The target was the UPF0473 protein B5E75_05090 from Bacillota.

Target sequence: MDVNKIKVIDDDGNELEFDVLFTFDSEDTGKKYVLYYDADDEDAQVYSSIYDDEGNLYPIETPDEWDMIEEVFNSFMAEDEE

Starting nanobody, numbered sequentially along the chain: QLQLVESGGGLVQAGGSLRLSCTASGFTRYMGWFRQGPGKEREFVASIRYSDGDTYYADSVKGRFTISRDNAKNTLYLQMNSLKSEDTAVYYCAATNSLDDDYYDRESYYDYWGKGTRVTVSS

Predicted structure:
């Protein structure tokens, strides 16, 4: 199994597969976060969710979490561009 | 699931002003306004980014429309001044939590949409 992929069931029951960009843990929230995108989409956008050890995804609900994730994401993208 | 509800549409004379509102049921990283005029495709109007408040406008509305948001209320506003007949349209609120900010003016960038509010500008 490719450890760089996640699977999501959409509202219609279809299984969607996304590529993992990266994951990180936050000591401040005690949660684990995954960033992912649809590799089949040429205009793919990057999204993030909370994940657990069973691979379930949960929505990110607070502005402070989104600010943190954005900072981590922007740092990741800046290092890749160099 | 995130829900968006627009309000504030109506009939206004050319040269007049109108303020649209859109309330989101949860957090959004980007919110924006699109519009669809009679016989036209839906087009980008304006968007605003939560994190730094950066705003983006279509050339056709720049200088006349102002987008803003009240983050405490999860509410998006569009202040429309100096209205023209070509501003007549159904105005749609849109939102997304995408981390990529290169696509702010595309319909496909936004995952959540309101049902729209009608603005009619008469001469």
């Amino acid at each position: 199994m490719d450890v760089n992929k996640i699977k999501v069931i959409d509202d219609d029951g279809n299984e969607l597969e996304f590529d993992v960009l990266f994951t990180f843990d936050s000591e401040d929230t005690g949660k684990k976060y995954v960033l992912y995108y649809d590799a089949d989409d040429e205009d793919a956008q990057v999204y993030s969710s909370i994940y657990d050890d069973e691979g379930n995804l949960y929505p990110i609900e607070t502005p402070d979490e989104w600010d943190m994730i954005e900072e981590v994401f922007n740092s990741f993208m800046a290092e890749d561009e160099e | 699931q995130l829900q968006l509800v627009e309000s504030g549409g109506g009939l206004v004379q050319a040269g007049g002003s109108l303020r649209l509102s859109c309330t989101a049921s949860g957090f959004t990283r980007y919110m924006g306004w699109f519009r669809q005029g009679p016989g036209k495709e839906r087009e980008f109007v304006a968007s605003i980014r939560y994190s730094d408040g950066d705003t983006y406008y279509a050339d056709s509305v720049k200088g006349r429309f102002t987008i803003s948001r009240d983050n405490a209320k999860n509410t998006l506003y569009l202040q429309m001044n100096s209205l023209k007949s070509e501003d007549t349209a159904v105005y749609y609120c849109a939102a997304t939590n995408s981390l990529d900010d290169d696509y702010y003016d595309r319909e496909s960038y936004y995952d959540y949409w309101g049902k729209g509010t009608r603005v009619t500008v008469s001469s």

All structures and binding effects here were computed rather than measured, and they may be mistaken.

Round 1 tested F27M+R29I, which was predicted to impair binding. In the starting binder, F27 lay against target P63 and W66, while R29 rested on target W66 and formed a salt bridge with target E70. The variant could not be placed reliably on the target. Isoleucine cannot replace that charge pairing, a plausible cause of the loss, but the two substitutions were not separated. The starting design remained the baseline.

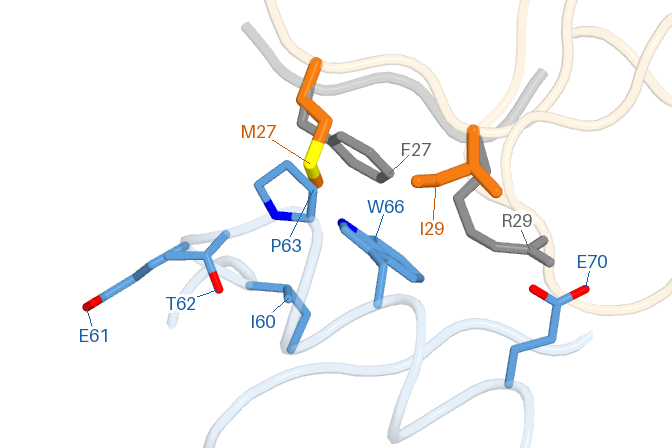
F27M+R29I near target P63, W66 and E70, with old side chains in gray, new ones in orange and target residues in blue. Only one of the repeated predictions is pictured each time, with dashes for its possible hydrogen bonds; the discussion ignores those that don't recur across predictions.

Round 2, Y50F, left predicted binding about the same. Binder Y50 had touched target P63, and the phenylalanine also reached target T62 and W66. Elsewhere, binder Q1 gained a backbone hydrogen bond to target D11, and binder S51 met target W66. The tyrosine hydroxyl seemed dispensable, yet the added contacts brought no clear benefit, and the substitution was not kept.

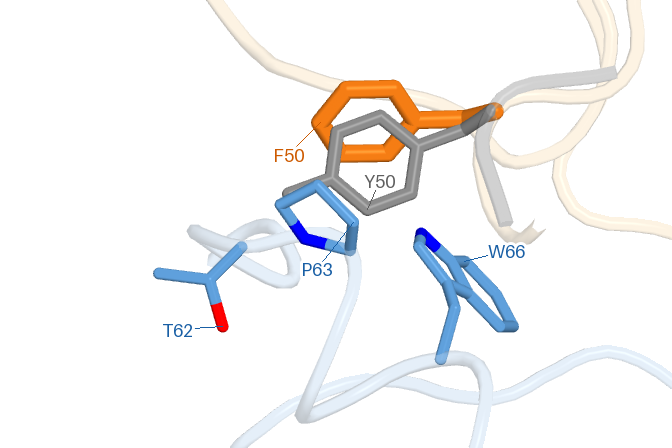
Y50F beside target T62, P63 and W66, with the old binder superimposed on the new pose.

In round 3, Y103R was favored by the calculation. Binder Y103 had only grazed target D43. The arginine lay against target D43 and Q45 and hydrogen-bonded to the backbone of D43 and A44. A long, positively charged hydrogen-bond donor probably suited this target loop, with its acidic side chain and available carbonyls. Y103R entered the baseline.

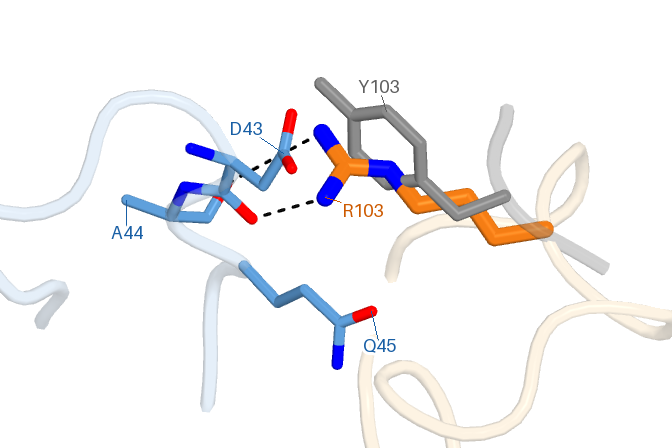
Y103R with target D43, A44 and Q45.

Round 4 introduced S108D, with no appreciable change in expected affinity. Binder S108 had made marginal contact with target Q45, and the aspartate put a negative charge near target D43. Any repulsion was apparently small or offset, perhaps because water screened the charges. The baseline kept its serine.

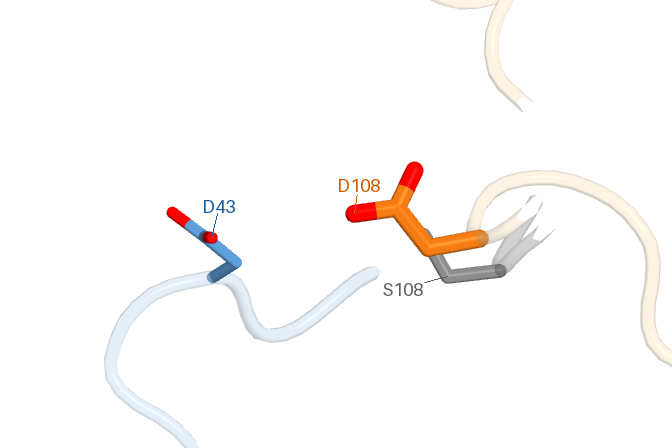
S108D with target D43.

Round 5 combined R29L+N97R+D101F and was predicted to impair binding severely. Binder R29 and N97 had both leaned on W66 in the target's helix, with R29 also pairing with target E70, whereas binder D101 had no stable partner. No dependable pose emerged for the variant. Losing the salt bridge or crowding the tryptophan with an arginine could each have contributed. The set was discarded.

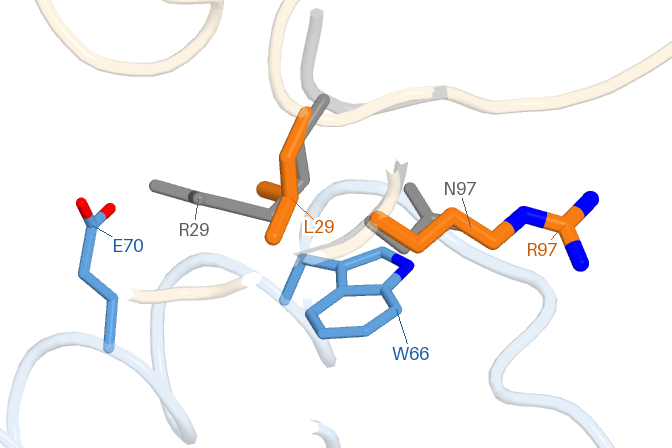
N97R and R29L near target W66 and E70.

In round 6, the calculation strongly disfavored Y50S+S98N. Binder Y50 had contacted target P63, and binder S98 had sat against target Q45 and Y47, hydrogen-bonding to Q45. The variant's placement was too uncertain to read new contacts from it. Asparagine may have been too large for the serine's site, although the loss of the ring at binder position 50 could also have mattered. Neither substitution was kept.

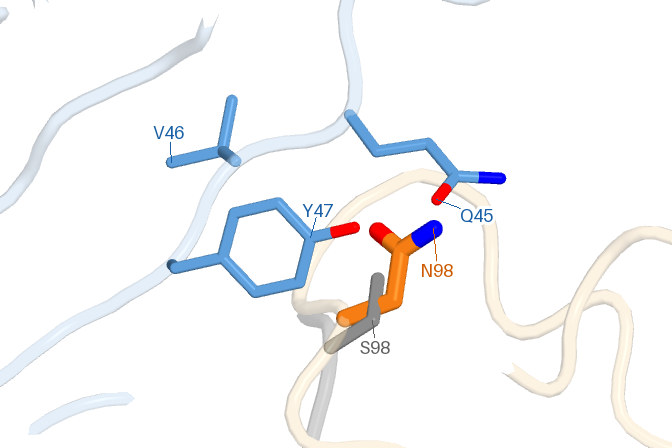
S98N with target Q45, V46 and Y47.

Round 7, F27M+D100N, was expected to enhance affinity. Binder M27 gave up the phenylalanine's contacts with target P63 and W66 and found no lasting replacement. Binder N100, like the aspartate, lay against target Q45 and hydrogen-bonded to the backbone of target V46. Elsewhere, binder Y50 reached target W66 and binder S51 gained a hydrogen bond to target E70, while the bonds from binder S98 to target Q45 and from binder R103 to target A44 disappeared. Removing a negative charge beside an acidic target may have helped, but neither substitution was tested alone. Both joined the baseline.

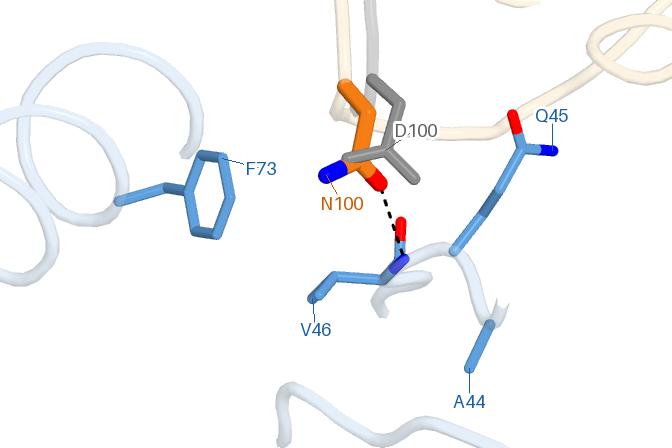
D100N among target A44, Q45, V46 and F73.

Round 8 tried T96Q+N97M+N100H+Y109S, which was expected to reduce affinity sharply. In the baseline, binder T96 skimmed target Q45 and Y47, and binder N97 touched target W66. Binder N100 bonded to the backbone of target V46, and binder Y109 made a backbone hydrogen bond with target Q45. The variant had no trustworthy pose. Enlarging three residues in one binding loop may have spoiled its fit, and the baseline stood.

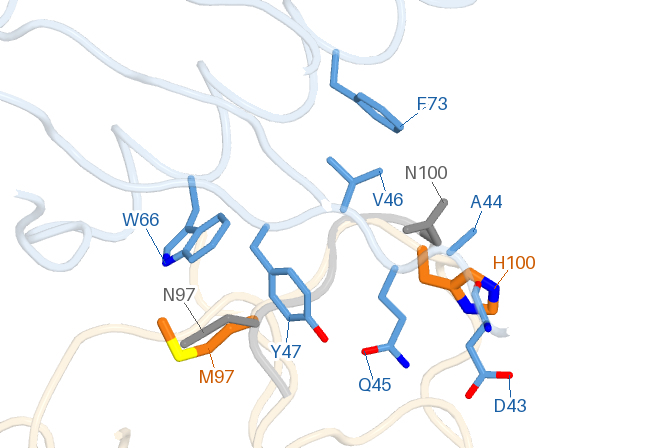
N100H and N97M near target Q45, V46, Y47, W66 and F73.

In round 9, R49Q+N97S was strongly disfavored by the calculation. Binder R49 had been at the edge of contact with target E70, and the glutamine had no steady partner. Binder S97 still touched target W66, as the asparagine had, while binder M27 and R103 gained contacts with target T62 and D43, respectively. These small shifts did not explain so large a loss, though removing a positive charge may have weakened longer-range attraction. The pair was dropped.

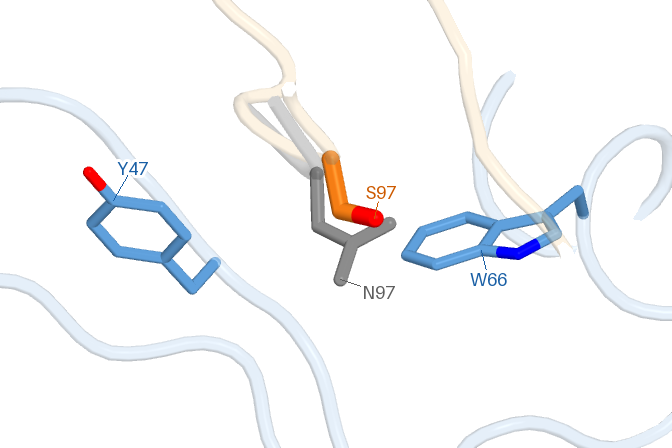
N97S beside target Y47 and W66.

Round 10 made R29D+S51Y+S98N+N100M and was predicted to impair binding greatly. Binder R29 and S51 had both engaged target E70, by a salt bridge and a hydrogen bond, and S51 also lay against target W66 and D67. Binder S98 and N100 had held the target's Q45 to Y47 stretch. With no reliable model of the new complex, possible causes included an acid facing target E70, a bulky ring against the helix and the loss of a polar side chain at binder position 100. Nothing was carried forward.

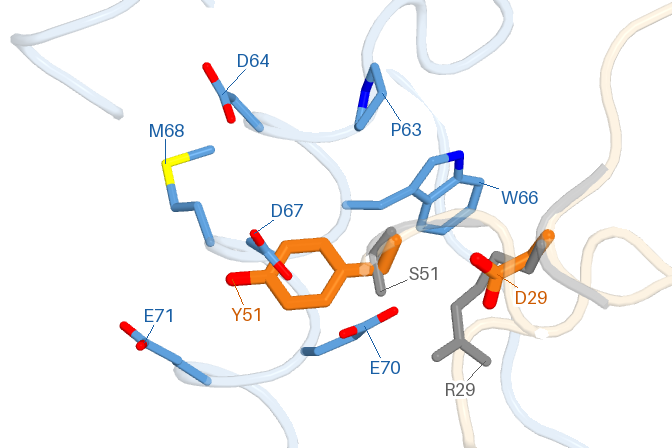
S51Y and R29D near target W66, D67 and E70, with the variant superimposed on the earlier design's pose.

The calculation heavily disfavored round 11's R29H+S98K+R103L+Y109L. The replaced binder residues had supplied the salt bridge to target E70 (R29), packing against target Q45 and Y47 (S98), and backbone hydrogen bonds with target D43 (R103) and Q45 (Y109). No credible binding mode was found. Disturbing contacts with the target's helix and loop together was probably too much, and the baseline was unchanged.

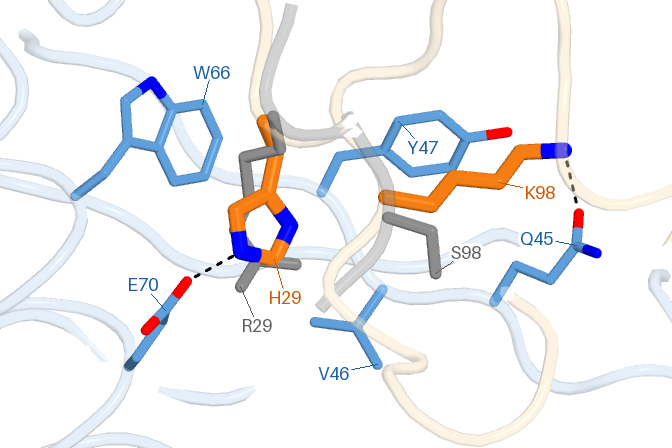
S98K and R29H with target Q45, Y47, W66 and E70.

Round 12 tested Y109L alone, and it was expected to reduce affinity. The leucine retained the backbone hydrogen bond with target Q45. Binder R103 shifted its packing from target Q45 to D43, and binder S108 gained a hydrogen bond to that aspartate. The contacts gave no clear reason for the decline, although the aromatic ring may have supported the binder's loop in this sequence. The tyrosine stayed.

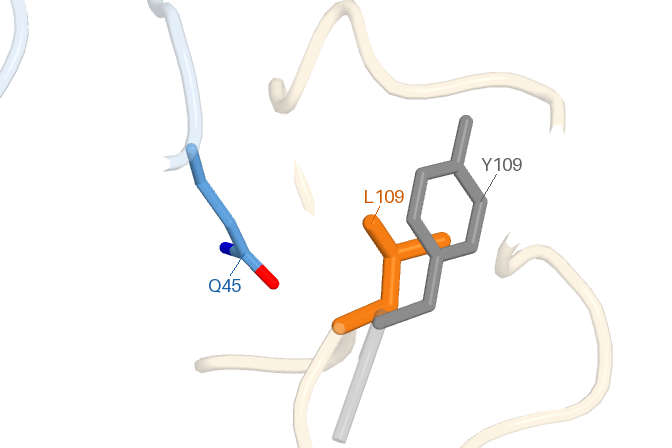
Y109L beside target Q45.

In round 13, T28A+Y30I+Y50A+Y109L was predicted to improve binding. Binder A28 came just within reach of target W66, where the threonine had made no steady contact, and binder position 30 stayed off the interface. Binder A50 kept only a trace of the tyrosine's contact with target P63 and W66, while binder M27 settled against target E61, T62 and P63. Binder L109 merely brushed target Q45, without the backbone hydrogen bond, and binder R103 let go of target D43 and Q45.

Smaller side chains may have let the binder reseat around the start of the target's helix. Because Y109L alone had been disfavored, the gain presumably came from the other substitutions or depended on them. All four passed into the baseline.

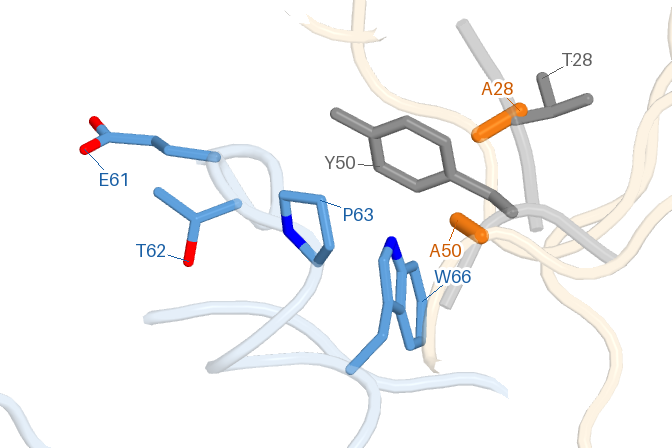
Y50A and T28A near target E61, T62, P63 and W66.

Round 14, D54S, was neutral in the calculation. Neither side chain at this binder position made steady contact with the target, so the charge was probably too remote to matter. The substitution was not adopted.

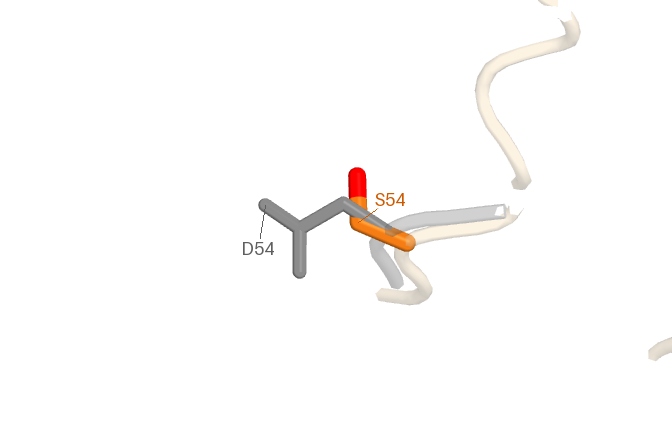
D54S, with no target residue near enough to be drawn.

Round 15 introduced A28M+N97I+L109D, which was expected to reduce affinity substantially. Binder M28 only grazed target W66, as the alanine had. Binder I97 kept the contact with target W66 and added target Y47, but binder D111 lost its hydrogen bond to that tyrosine. Binder D109 lost the leucine's faint contact with target Q45. The branched isoleucine may have disturbed the polar pairing, and an extra acid may have been repelled by the target. The set was rejected.

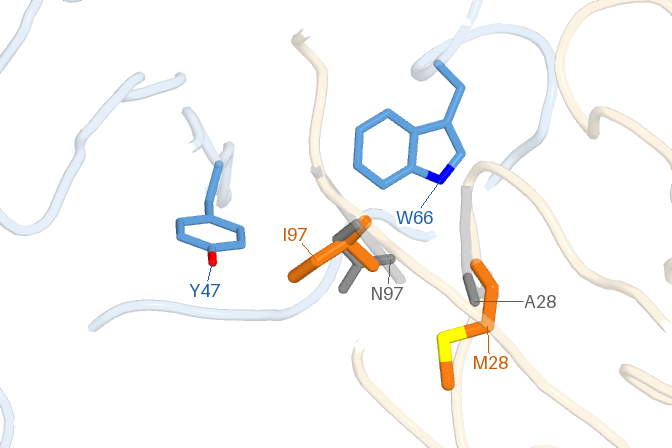
N97I and A28M with target Y47 and W66.

In round 16, D101Y+D102L+R103Y was favored by the calculation. None of these binder positions had a stable target contact in the baseline, and L102 and Y103 still had none. Binder Y101, however, lay against target D43 and Q45 and hydrogen-bonded to the D43 backbone. Target D43 also gained a salt bridge from binder R106 and a hydrogen bond from binder S108, and binder N100 reached target F73.

Binder Y101 appeared to fill the role that R103 had held before round 13, which could explain why the arginine was expendable. Removing two acids may also have eased repulsion, so the tyrosine could not be credited alone. The variant became the baseline.

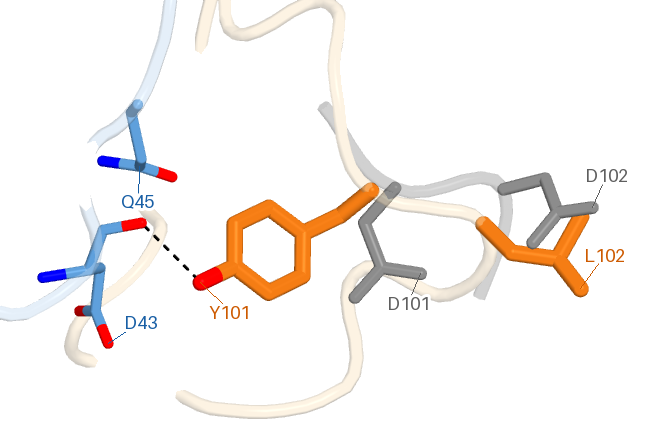
D101Y and D102L near target D43 and Q45.

Round 17 tested A28V+N100H+D111Y, which was predicted to impair binding markedly. Binder A28 had been peripheral to target W66, but binder N100 had hydrogen-bonded to the backbone of target A44 and V46 while fitting against Q45, V46 and F73. Binder D111 had bonded to target Y47. The variant's position could not be established. Rings in place of these two compact polar side chains plausibly disrupted their hydrogen bonds, and the baseline was retained.

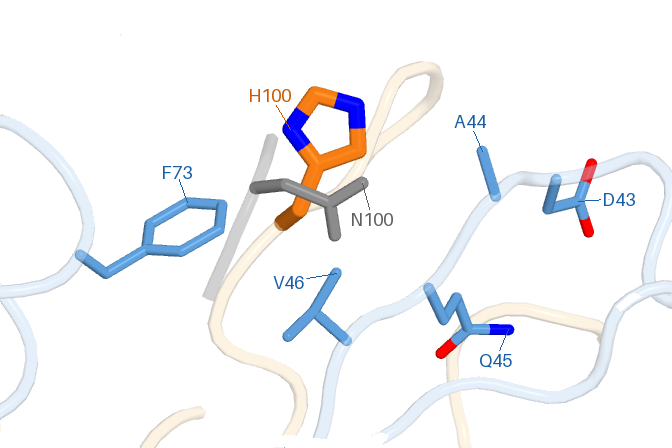
N100H among target D43, A44, Q45, V46 and F73.

In round 18, R29S+A50W+N100S was strongly disfavored by the calculation. No reliable pose was obtained, leaving only the old contacts to reason from. Serine could not reproduce binder R29's salt bridge to target E70, and was probably too short to span target A44 and V46 as binder N100 had. Tryptophan may also have crowded target P63 and W66, which binder A50 had only skimmed. The substitutions were set aside.

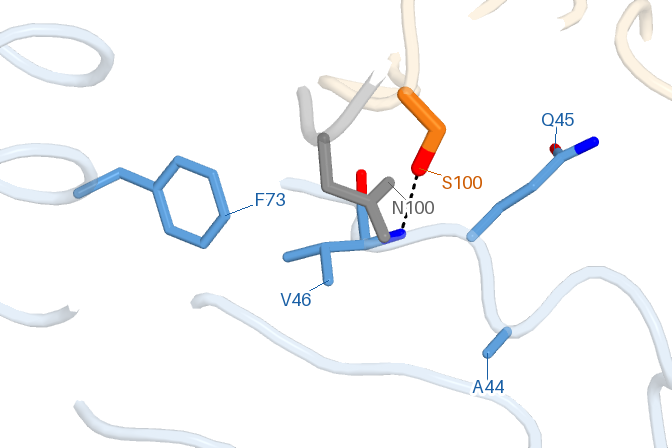
N100S with target A44, Q45, V46 and F73.

The best design was the one from round 16, predicted to bind far better than the start and modelled with a confident interface. It carried F27M+T28A+Y30I+Y50A+D100N+D101Y+D102L+Y109L, with binder position 103 back at its original tyrosine.

Final sequence: QLQLVESGGGLVQAGGSLRLSCTASGMARIMGWFRQGPGKEREFVASIRASDGDTYYADSVKGRFTISRDNAKNTLYLQMNSLKSEDTAVYYCAATNSLNYLYYDRESLYDYWGKGTRVTVSS

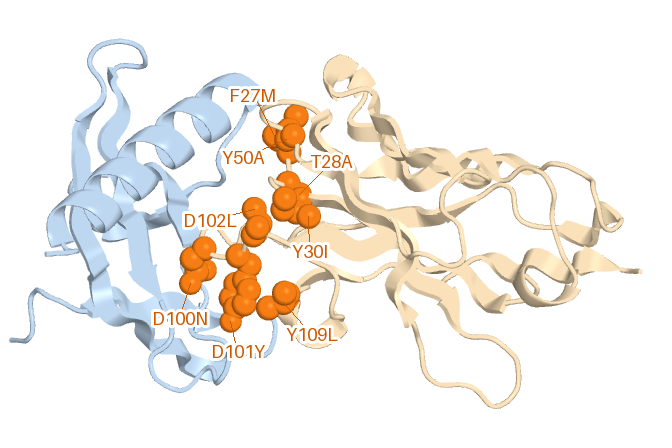
The whole final complex, with the target in pale blue, the binder in pale orange and side chains that differ from the start as orange spheres.

Overall, the predictions favored a binder that held both the target's D43 to Y47 stretch and its helix around W66 and E70. Between them, binder L99 sat against target L35, V46, Y47, W66, I69, E70 and F73 and paired backbone to backbone with V46. It looked like the hydrophobic anchor, although it was never varied.

Along the target's loop and strand, the preferred binder side chains were hydrogen-bonding ones: a small S98 for target Q45, a neutral N100 for the backbone of target A44 and V46, and D111 for target Y47. The calculation also favored designs with a long donor reaching the backbone of target D43, first binder R103 and later Y101, with binder R106 and S108 engaging the same residue. At the helix, the favored arrangement had positively charged binder R29 and small, polar S51 meeting target E70, and compact binder N97 against target W66. Flexible binder M27 lay along target E61 to P63, and binder position 50 did not need a ring in that setting.

The predictions argued against replacing binder R29, N97 or S98, or exchanging N100 for histidine, methionine or serine. Every such variant was disfavored, though each carried other substitutions too. No variant that added an acid improved predicted binding to this acidic target, and extra contacts alone were no assurance of a predicted gain.